Target, the LPS assembly lipoprotein LptE from an unclassified Paracoccus (possibly one domain of it): MGPEDAAVYDLDYRISAGVVAQAITPDEVTTRYSLNGTADFALTGPGGAMITQGRVSSFTSYSTTGTTISTLAAEGDARERLALMLADQVVTRLLAAASGLPD

Starting binder, a nanobody (VHH): EVQLVESGGGLVQPGGSLRLSCAASGFTFRDYTMAWFRQAPGKEREFVAESLNVNFTLYGASVVGRFTMSRDDSKNTVYLQMNSLRAEDTAVYYCAAAHYPALGGDVDYWGQGTLVTVSS

The two are predicted to dock like this:
């Protein structure tokens, strides 16, 4: 067995999200934000061969409340939901690509 | 003895690009959200981007699609690649580190800032 038998596949990914205020008039105080996210991914195989790459997108939103702590929790929850939605899409794309892999 | 040292600022024409760097020391990098903020003359400081980890970056609406933040945990360094620069991007850009997400939260450490001037 060669020293490199254990390193077969490598997944690179990056999640990017933009925060967009959804203004609520007439007070012009923002009480809701939208998170618009994308995940870029690339799967490489043995010898650095590109197996698949792509970009998926999704969005979620959260409300700002009357406290800083609850707003931070809502923001954290929204980021987590967005990441899970994007991860599900990436996994679907990877499974489709893997069904076509040789060997 | 926390230090955040920004570099890479300068003068650039509209439509141009710059890459900012921030070297961090004196804390456990993986425990911190790293962020970029900016402050234009006469304006309040504005959130630009935050990196929760190497795989998740959040952007302000004014820069999403044009700026790319990345972090290298092995070098304790964050970067901000700024493309398609506009005059309104002129500001002092600050590197920041926080235990909580920097958007809407308290920043624990600030750098001294690096000036970016976009001149038409």
């Amino acid at each position: 067995m060669g020293p490199e038998d254990a390193a077969v596949y490598d997944l690179d990914y990056r999640i990017s999200a933009g925060v967009v205020a959804q203004a609520i008039t007439p007070d012009e105080v923002t009480t809701r934000y939208s998170l618009n996210g994308t995940a870029d991914f690339a799967l490489t195989g043995p010898g650095g061969a590109m197996i698949t790459q792509g970009r998926v997108s999704s969005f979620t939103s959260y409300s700002t409340t009357g406290t800083t702590i609850s707003t931070l929790a809502a923001e954290g929850d929204a980021r987590e939901r967005l990441a899970l939605m994007l991860a599900d899409q990436v996994v679907t794309r990877l499974l489709a690509a893997a069904s076509g892999l040789p060997d | 003895e926390v230090q955040l040292v920004e570099s890479g600022g300068g003068l650039v024409q509209p439509g141009g690009s710059l890459r900012l760097s921030c070297a961090a020391s004196g804390f456990t990098f993986r425990d911190y959200t790293m962020a970029w903020f900016r402050q234009a003359p006469g304006k309040e400081r504005e959130f630009v981007a935050e990196s929760l980890n190497v795989n998740f970056t959040l952007y302000g609406a004014s820069v999403v699609g044009r700026f790319t933040m990345s972090r290298d945990d092995s070098k304790n360094t964050v970067y901000l690649q700024m493309n398609s620069l506009r005059a309104e991007d002129t500001a002092v850009y600050y590197c920041a580190a926080a235990h909580y997400p920097a958007l809407g939260g308290d920043v624990d450490y600030w750098g001294q800032g690096t000036l970016v001037t976009v001149s038409s």

The site spanned a target strand, from Tyr13 to Val20, and a neighboring helix carrying Glu75 and Arg79. Binder residues 55, 57, 59 and 61, in CDR2 and the adjoining framework, paired with the strand through backbone hydrogen bonds, while CDR3 reached target Val19 and Arg79. Numbering is sequential along each chain and follows no antibody scheme.

All structures and effects on binding were computational predictions, and none was measured. Each mutant was compared with its parent, the best design up to that point.

## Mutant 1: positions 52 and 58

With isoleucine in place of Leu52 and alanine in place of Leu58, the parent was predicted to remain the better binder. In CDR2, Leu52 had rested against target Arg79, and Leu58 against target Ala17 and Val19. The mutant could not be placed reliably. Alanine may have left too little nonpolar surface, but the two effects were not separated.

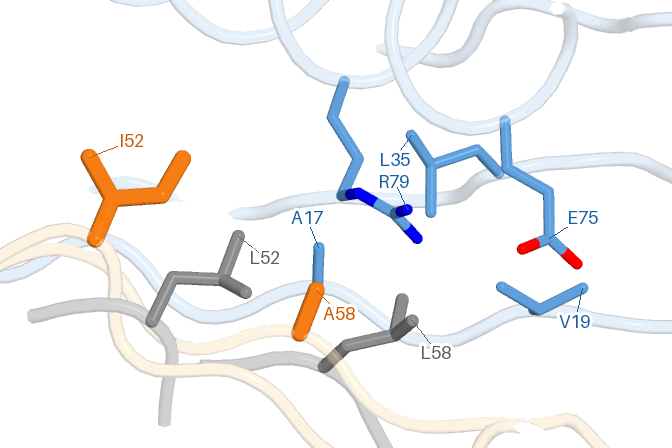
Isoleucine in place of Leu52 and alanine in place of Leu58, with old side chains gray, new ones orange and target residues, including Ala17, Val19 and Arg79, blue. Dashes in these pictures mark polar contacts in a single prediction; the description keeps to bonds found in a majority of the models.

## Mutant 2: positions 33 and 58

Judged against the parent, a mutant with asparagine in place of Thr33 and isoleucine in place of Leu58 had a firmer predicted hold. Binder position 58 traded target Ala17 and Val19 for Leu35 and Arg79. In CDR1, Asn33 only grazed target Arg79, where threonine had made no lasting contact. The backbone of binder Gly104 gained a hydrogen bond to target Glu75, while binder Val64 left target Gly18. Both mutations were carried forward.

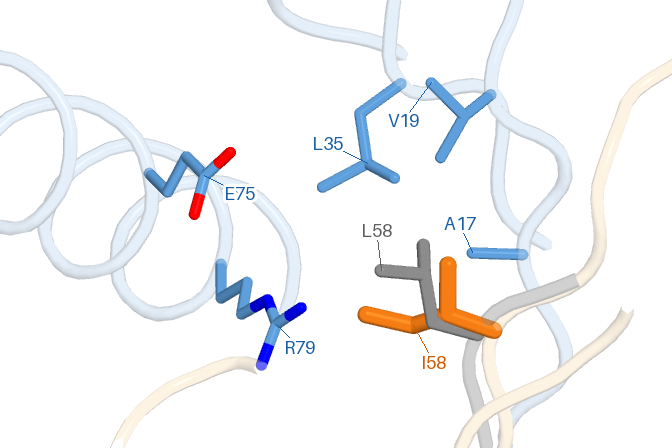
Isoleucine in place of Leu58, with target Ala17, Val19, Leu35 and Arg79.

## Mutant 3: position 101

Leucine in place of Pro101 greatly weakened predicted binding. This CDR3 proline had lain against target Arg79, and no dependable complex emerged without it. Proline restricts the backbone, so it may have held the loop in shape.

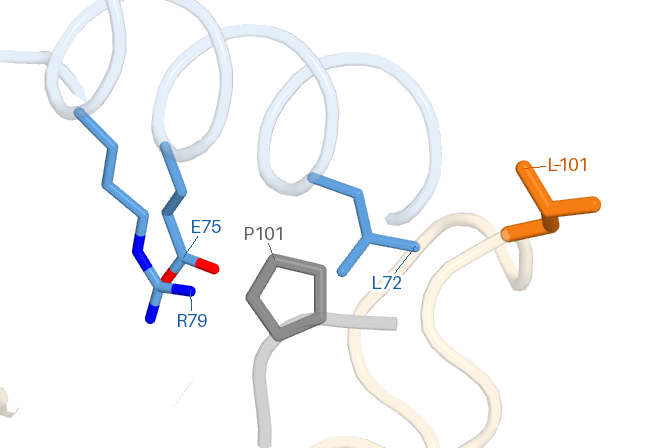
Leucine in place of Pro101, overlaid on the parent's pose, with target Leu72, Glu75 and Arg79.

## Mutant 4: positions 59 and 103

For serine in place of Tyr59 and valine in place of Leu103, the computed binding verdict was unfavorable. Tyr59 in CDR2 had made backbone hydrogen bonds with target Ala17 and Val19, and Leu103 in CDR3 had touched that same valine. Smaller side chains may have cost packing, although the mutant's position was too uncertain to show this.

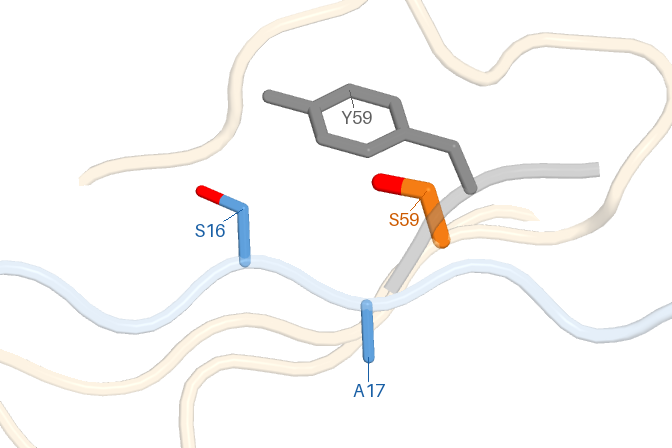
Serine in place of Tyr59, with target Ser16 and Ala17.

## Mutant 5: position 59

Methionine in place of Tyr59 meant a large predicted loss for complex formation. Methionine could in principle keep the backbone bonds to target Ala17 and Val19, so those contacts did not explain why no convincing pose emerged. The tyrosine ring may have supported this stretch of the binder.

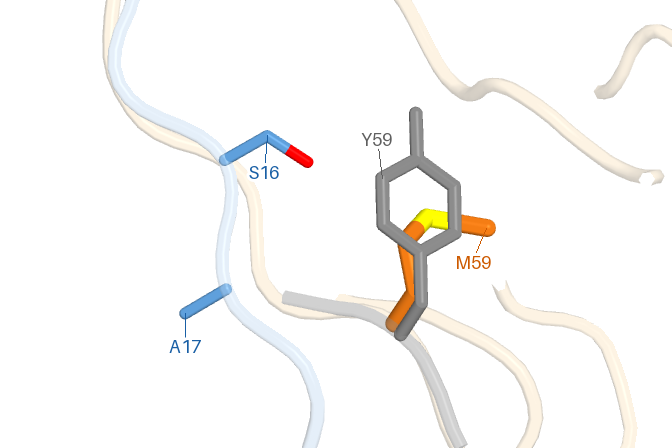
Methionine in place of Tyr59, with target Ser16 and Ala17.

## Mutant 6: position 58

Carrying leucine in place of Ile58, the nanobody was predicted to bind worse than the parent. Leucine touched target Ala17 instead of Leu35 and Arg79. Binder Val64 returned to target Gly18, and binder Gly104 lost its bond to target Glu75. Because binder Asn33 stayed, this reversal isolated a benefit from isoleucine, whose branching probably fitted the site better.

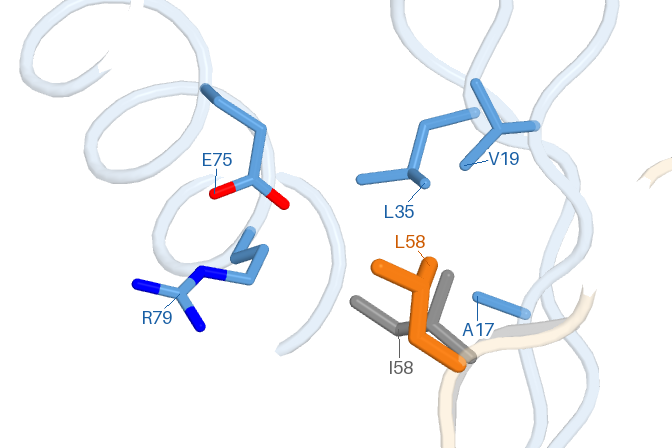
Leucine in place of Ile58, with target Ala17, Leu35 and Arg79.

## Mutant 7: positions 59 and 103

Arginine in place of Tyr59 and phenylalanine in place of Leu103 left the parent as by far the better predicted binder. Both original residues had met target Val19, and the mutant had no reliable placement. Either the new charge or the bulkier ring could have been responsible.

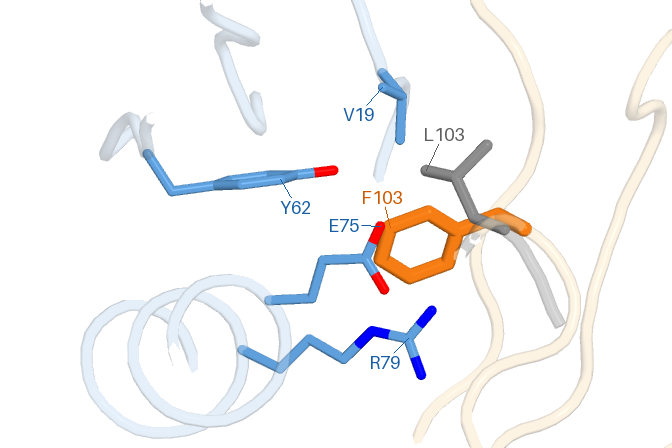
Phenylalanine in place of Leu103, overlaid on the parent's pose, with target Val19, Tyr62 and Glu75.

## Mutant 8: position 55

With glutamine in place of Asn55, the modelled hold was far looser than the parent's. This CDR2 asparagine had lain against target Tyr13, hydrogen-bonded to its backbone and paired with the backbone of target Ile15. The mutant's pose was uncertain. Glutamine keeps the amide but adds a carbon, suggesting that reach mattered.

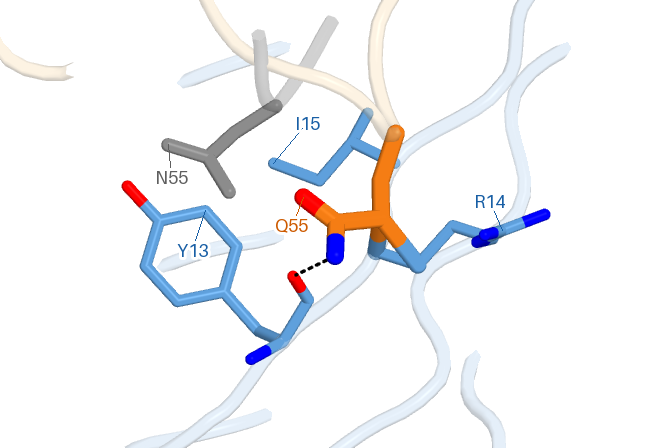
Glutamine in place of Asn55, with target Tyr13, Arg14 and Ile15.

## Mutant 9: position 103

The consequence of isoleucine in place of Leu103 was weaker predicted binding. Isoleucine kept the contact with target Val19 and added one with target Glu75, so lost contacts did not explain the result. Branching nearer the backbone may have suited this loop less well.

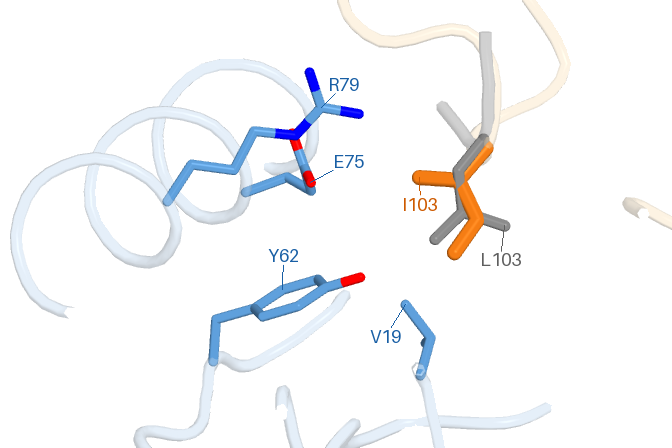
Isoleucine in place of Leu103, with target Val19 and Glu75.

## Mutant 10: positions 59 and 103

For tryptophan in place of Tyr59 and glutamine in place of Leu103, the binding prediction was strongly unfavorable. The parent's contacts with target Ala17 and Val19 gave way to an undefined complex. The larger ring may have fitted poorly, or polar glutamine may have been a poor partner for the target's valine.

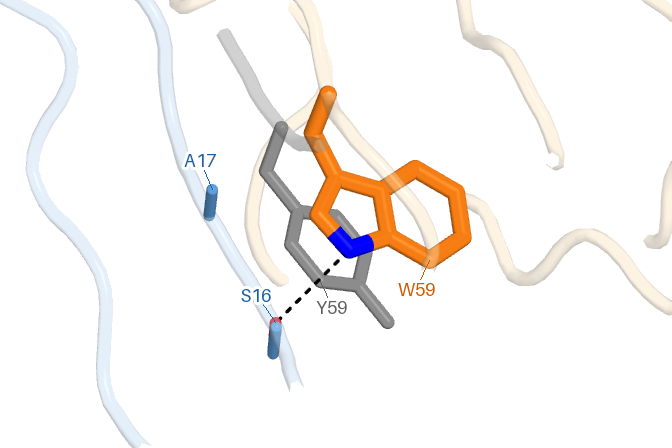
Tryptophan in place of Tyr59, with target Ser16 and Ala17.

## Mutant 11: positions 50 and 52

Glutamine in place of Glu50 and alanine in place of Leu52 brought a large computed loss in complex formation. In the parent, both CDR2 residues had engaged target Arg79, Glu50 through a salt bridge and Leu52 through packing. No trustworthy pose remained, plausibly because charge and nonpolar surface were removed together.

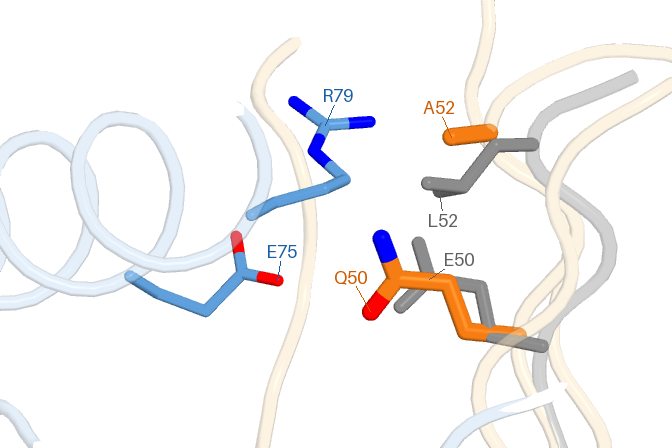
Glutamine in place of Glu50 and alanine in place of Leu52, with target Glu75 and Arg79.

## Mutant 12: positions 56 and 104

Carrying arginine in place of Phe56 and glutamate in place of Gly104, the nanobody was expected to bind far worse than the parent. Phe56 in CDR2 had covered target Ile15, and the Gly104 backbone in CDR3 had bonded to target Glu75. The new complex was unresolved, but each mutation could have put a like charge near target Arg79 or Glu75.

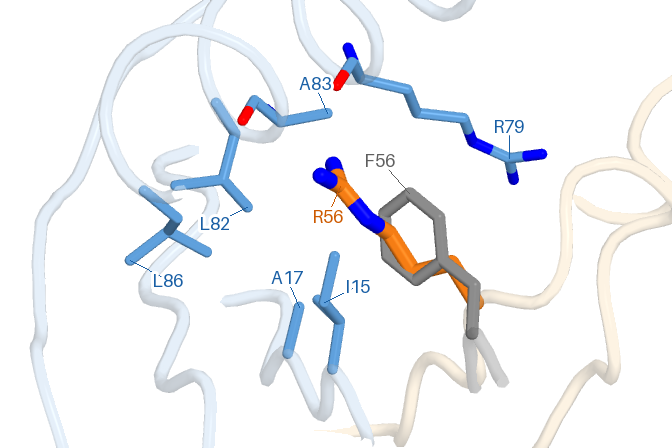
Arginine in place of Phe56, overlaid on the parent's pose, with target Ile15, Arg79 and Ala83.

## Mutant 13: positions 52 and 57

With glycine in place of Leu52 and leucine in place of Thr57, the parent remained much the better predicted binder. Leu52 had contacted target Arg79, and Thr57 had paired with the backbone of target Ile15 and Ala17. The mutant found no clear position. Flexible glycine and the loss of strand-favoring threonine may each have loosened CDR2.

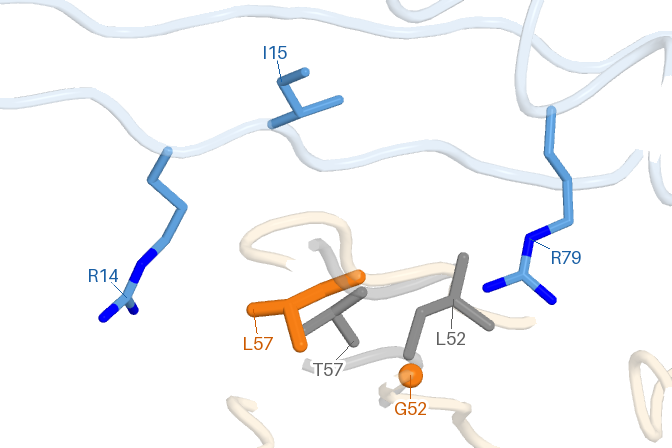
Glycine in place of Leu52 and leucine in place of Thr57, with target Arg14, Ile15 and Arg79.

## Mutant 14: position 104

Judged against the parent, histidine in place of Gly104 gave a firmer predicted hold. Glycine had offered only a backbone bond to target Glu75. Histidine nestled among target Tyr33, Tyr62, Thr71 and Glu75 and hydrogen-bonded to Tyr62, its polar ring apparently suiting this partly aromatic patch. Binder Ile58 also gained contact with target Val19, and binder Val64 with target Gly18. This mutant became the parent.

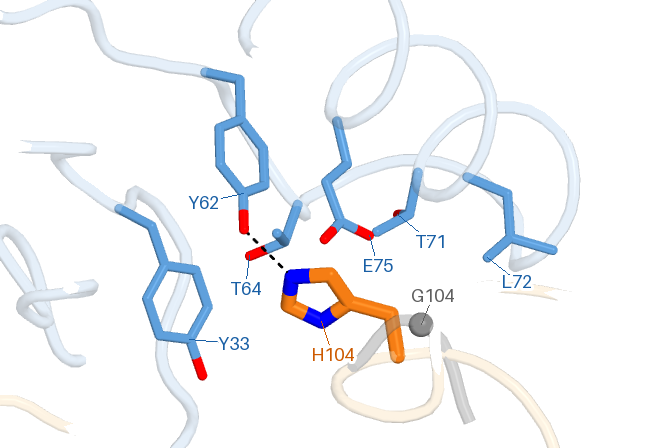
Histidine in place of Gly104, with target Tyr33, Tyr62, Thr71 and Glu75.

## Mutant 15: positions 52 and 58

Tyrosine in place of Leu52 and methionine in place of Ile58 strengthened predicted binding. Tyr52 kept the contact with target Arg79 and added a hydrogen bond to target Glu75. Flexible Met58 reached target Ala17 and Leu35 as well as Val19 and Arg79. Binder Phe56 gained target Ala17 and Arg79, and binder Pro101 gained target Glu75. Both mutations were carried forward, and neither could be credited alone.

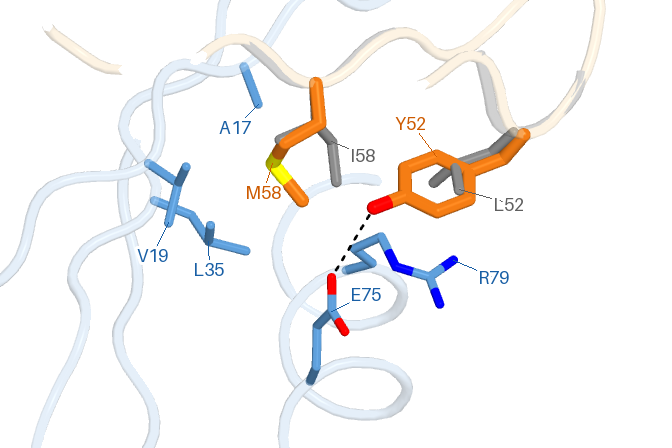
Tyrosine in place of Leu52 and methionine in place of Ile58, with target Ala17, Val19, Leu35, Glu75 and Arg79.

## Mutant 16: positions 55 and 56

For alanine in place of Asn55 and leucine in place of Phe56, the computed verdict was strongly unfavorable. Asn55 had engaged target Tyr13 and Ile15, while Phe56 had spanned target Ile15, Ala17 and Arg79. Losing the amide, the ring or both could explain why the mutant had no settled pose.

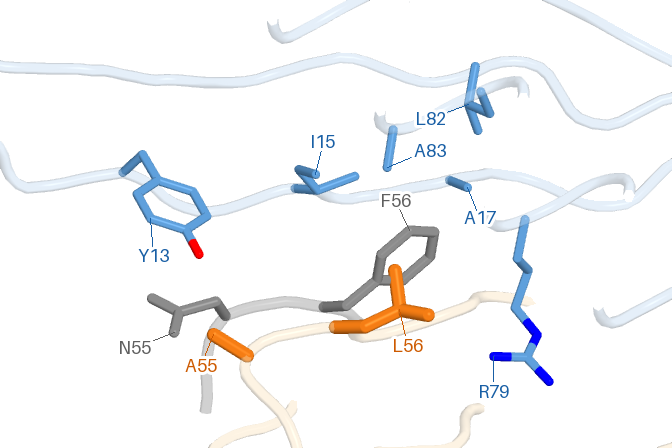
Alanine in place of Asn55 and leucine in place of Phe56, overlaid on the parent's pose, with target Tyr13, Ile15, Ala17 and Arg79.

## Mutant 17: position 100

Valine in place of Tyr100 made essentially no difference to predicted complex formation. This CDR3 position lost its contact with target Leu72, which therefore seemed dispensable. Binder Pro101 also left target Glu75, while binder Glu50 came near that like-charged residue. The parent was retained.

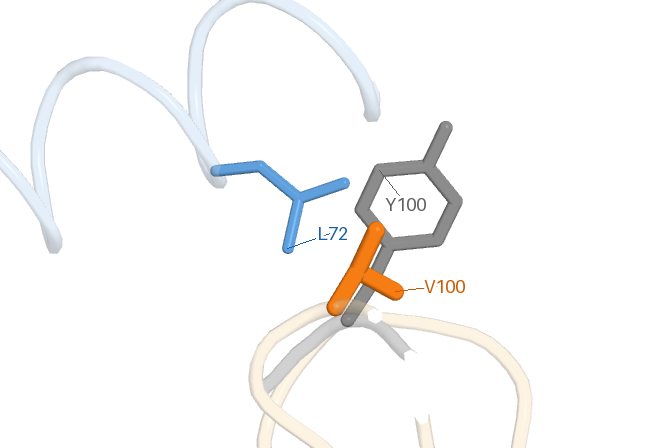
Valine in place of Tyr100, with target Leu72.

## Mutant 18: position 55

Carrying glycine in place of Asn55, the nanobody was predicted to bind far worse than the parent. Position 55 lost its contacts with target Tyr13 and Ile15, and the binder shifted. Its Tyr52 no longer lay against target Arg79, and its Phe56 and Thr57 both lost target Ala17. The asparagine side chain probably anchored this end of the strand pairing.

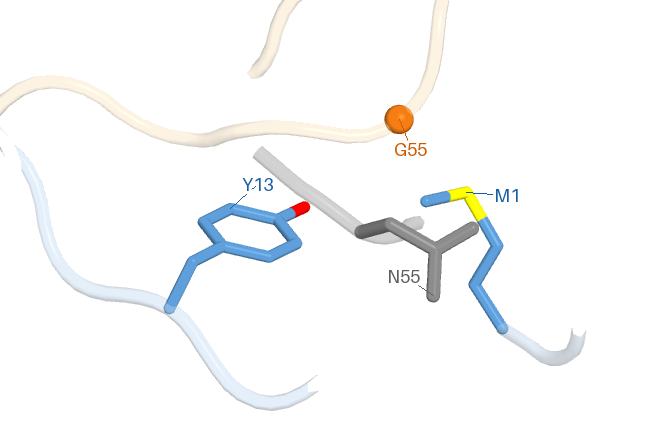
Glycine in place of Asn55, with the parent overlaid on the new pose, beside target Met1 and Tyr13.

## Mutant 19: positions 58 and 103

Phenylalanine in place of Met58 and threonine in place of Leu103 left the parent far ahead in predicted binding. Both original residues had touched target Val19, with Met58 also reaching target Ala17, Leu35 and Arg79. The mutant could not be positioned with confidence. A rigid ring may have crowded the site, or threonine may have supplied too little nonpolar surface.

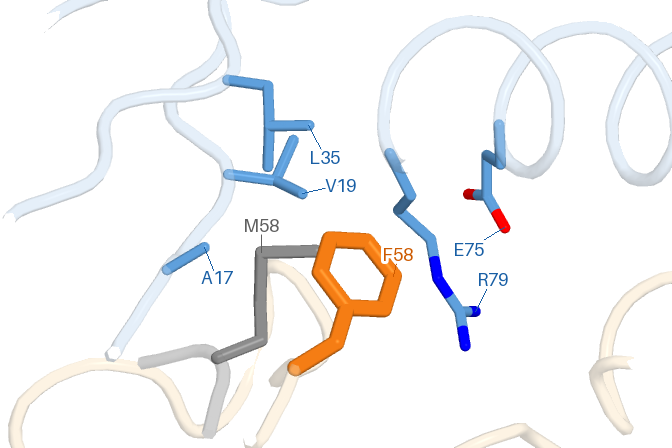
Phenylalanine in place of Met58, with target Ala17, Val19, Leu35 and Arg79.

## Final design

The best design overall was mutant 15: EVQLVESGGGLVQPGGSLRLSCAASGFTFRDYNMAWFRQAPGKEREFVAESYNVNFTMYGASVVGRFTMSRDDSKNTVYLQMNSLRAEDTAVYYCAAAHYPALHGDVDYWGQGTLVTVSS

It differed from the start by Asn33, Tyr52, Met58 and His104. It was predicted to bind far better than the starting nanobody, and its interface was modelled with moderate confidence.

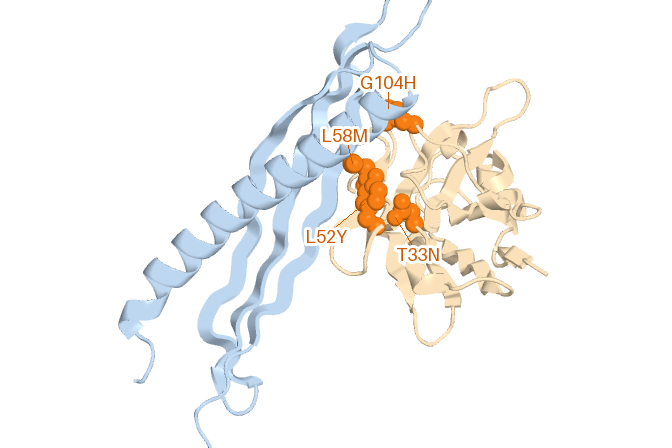
The whole final complex, with the target pale blue, the binder pale orange and side chains that differ from the start as orange spheres.

## What the predictions favored

The predictions favored a binder whose backbone at positions 55, 57, 59 and 61 paired with the target strand. Along that segment, they preferred the short amide of Asn55 and the ring of Tyr59, and the best design kept aromatic Phe56 and strand-favoring Thr57. Position 58 suited an aliphatic side chain reaching between the target's strand and helix. Isoleucine beat leucine there, and methionine together with Tyr52, which engaged target Glu75 and Arg79, did better still. In CDR3, the predictions favored rigid Pro101, Leu103 against target Val19, and the hydrogen-bonding ring of His104 beside target Tyr62. Binder position 100 tolerated valine.

The predictions argued against lengthening or removing the binder's Asn55 side chain and against replacing its Tyr59, Pro101 or Leu103. On the less direct evidence of paired mutations, they also disfavored neutralizing binder Glu50, shrinking position 52, placing alanine or phenylalanine at 58, and combining arginine at 56 with glutamate at 104.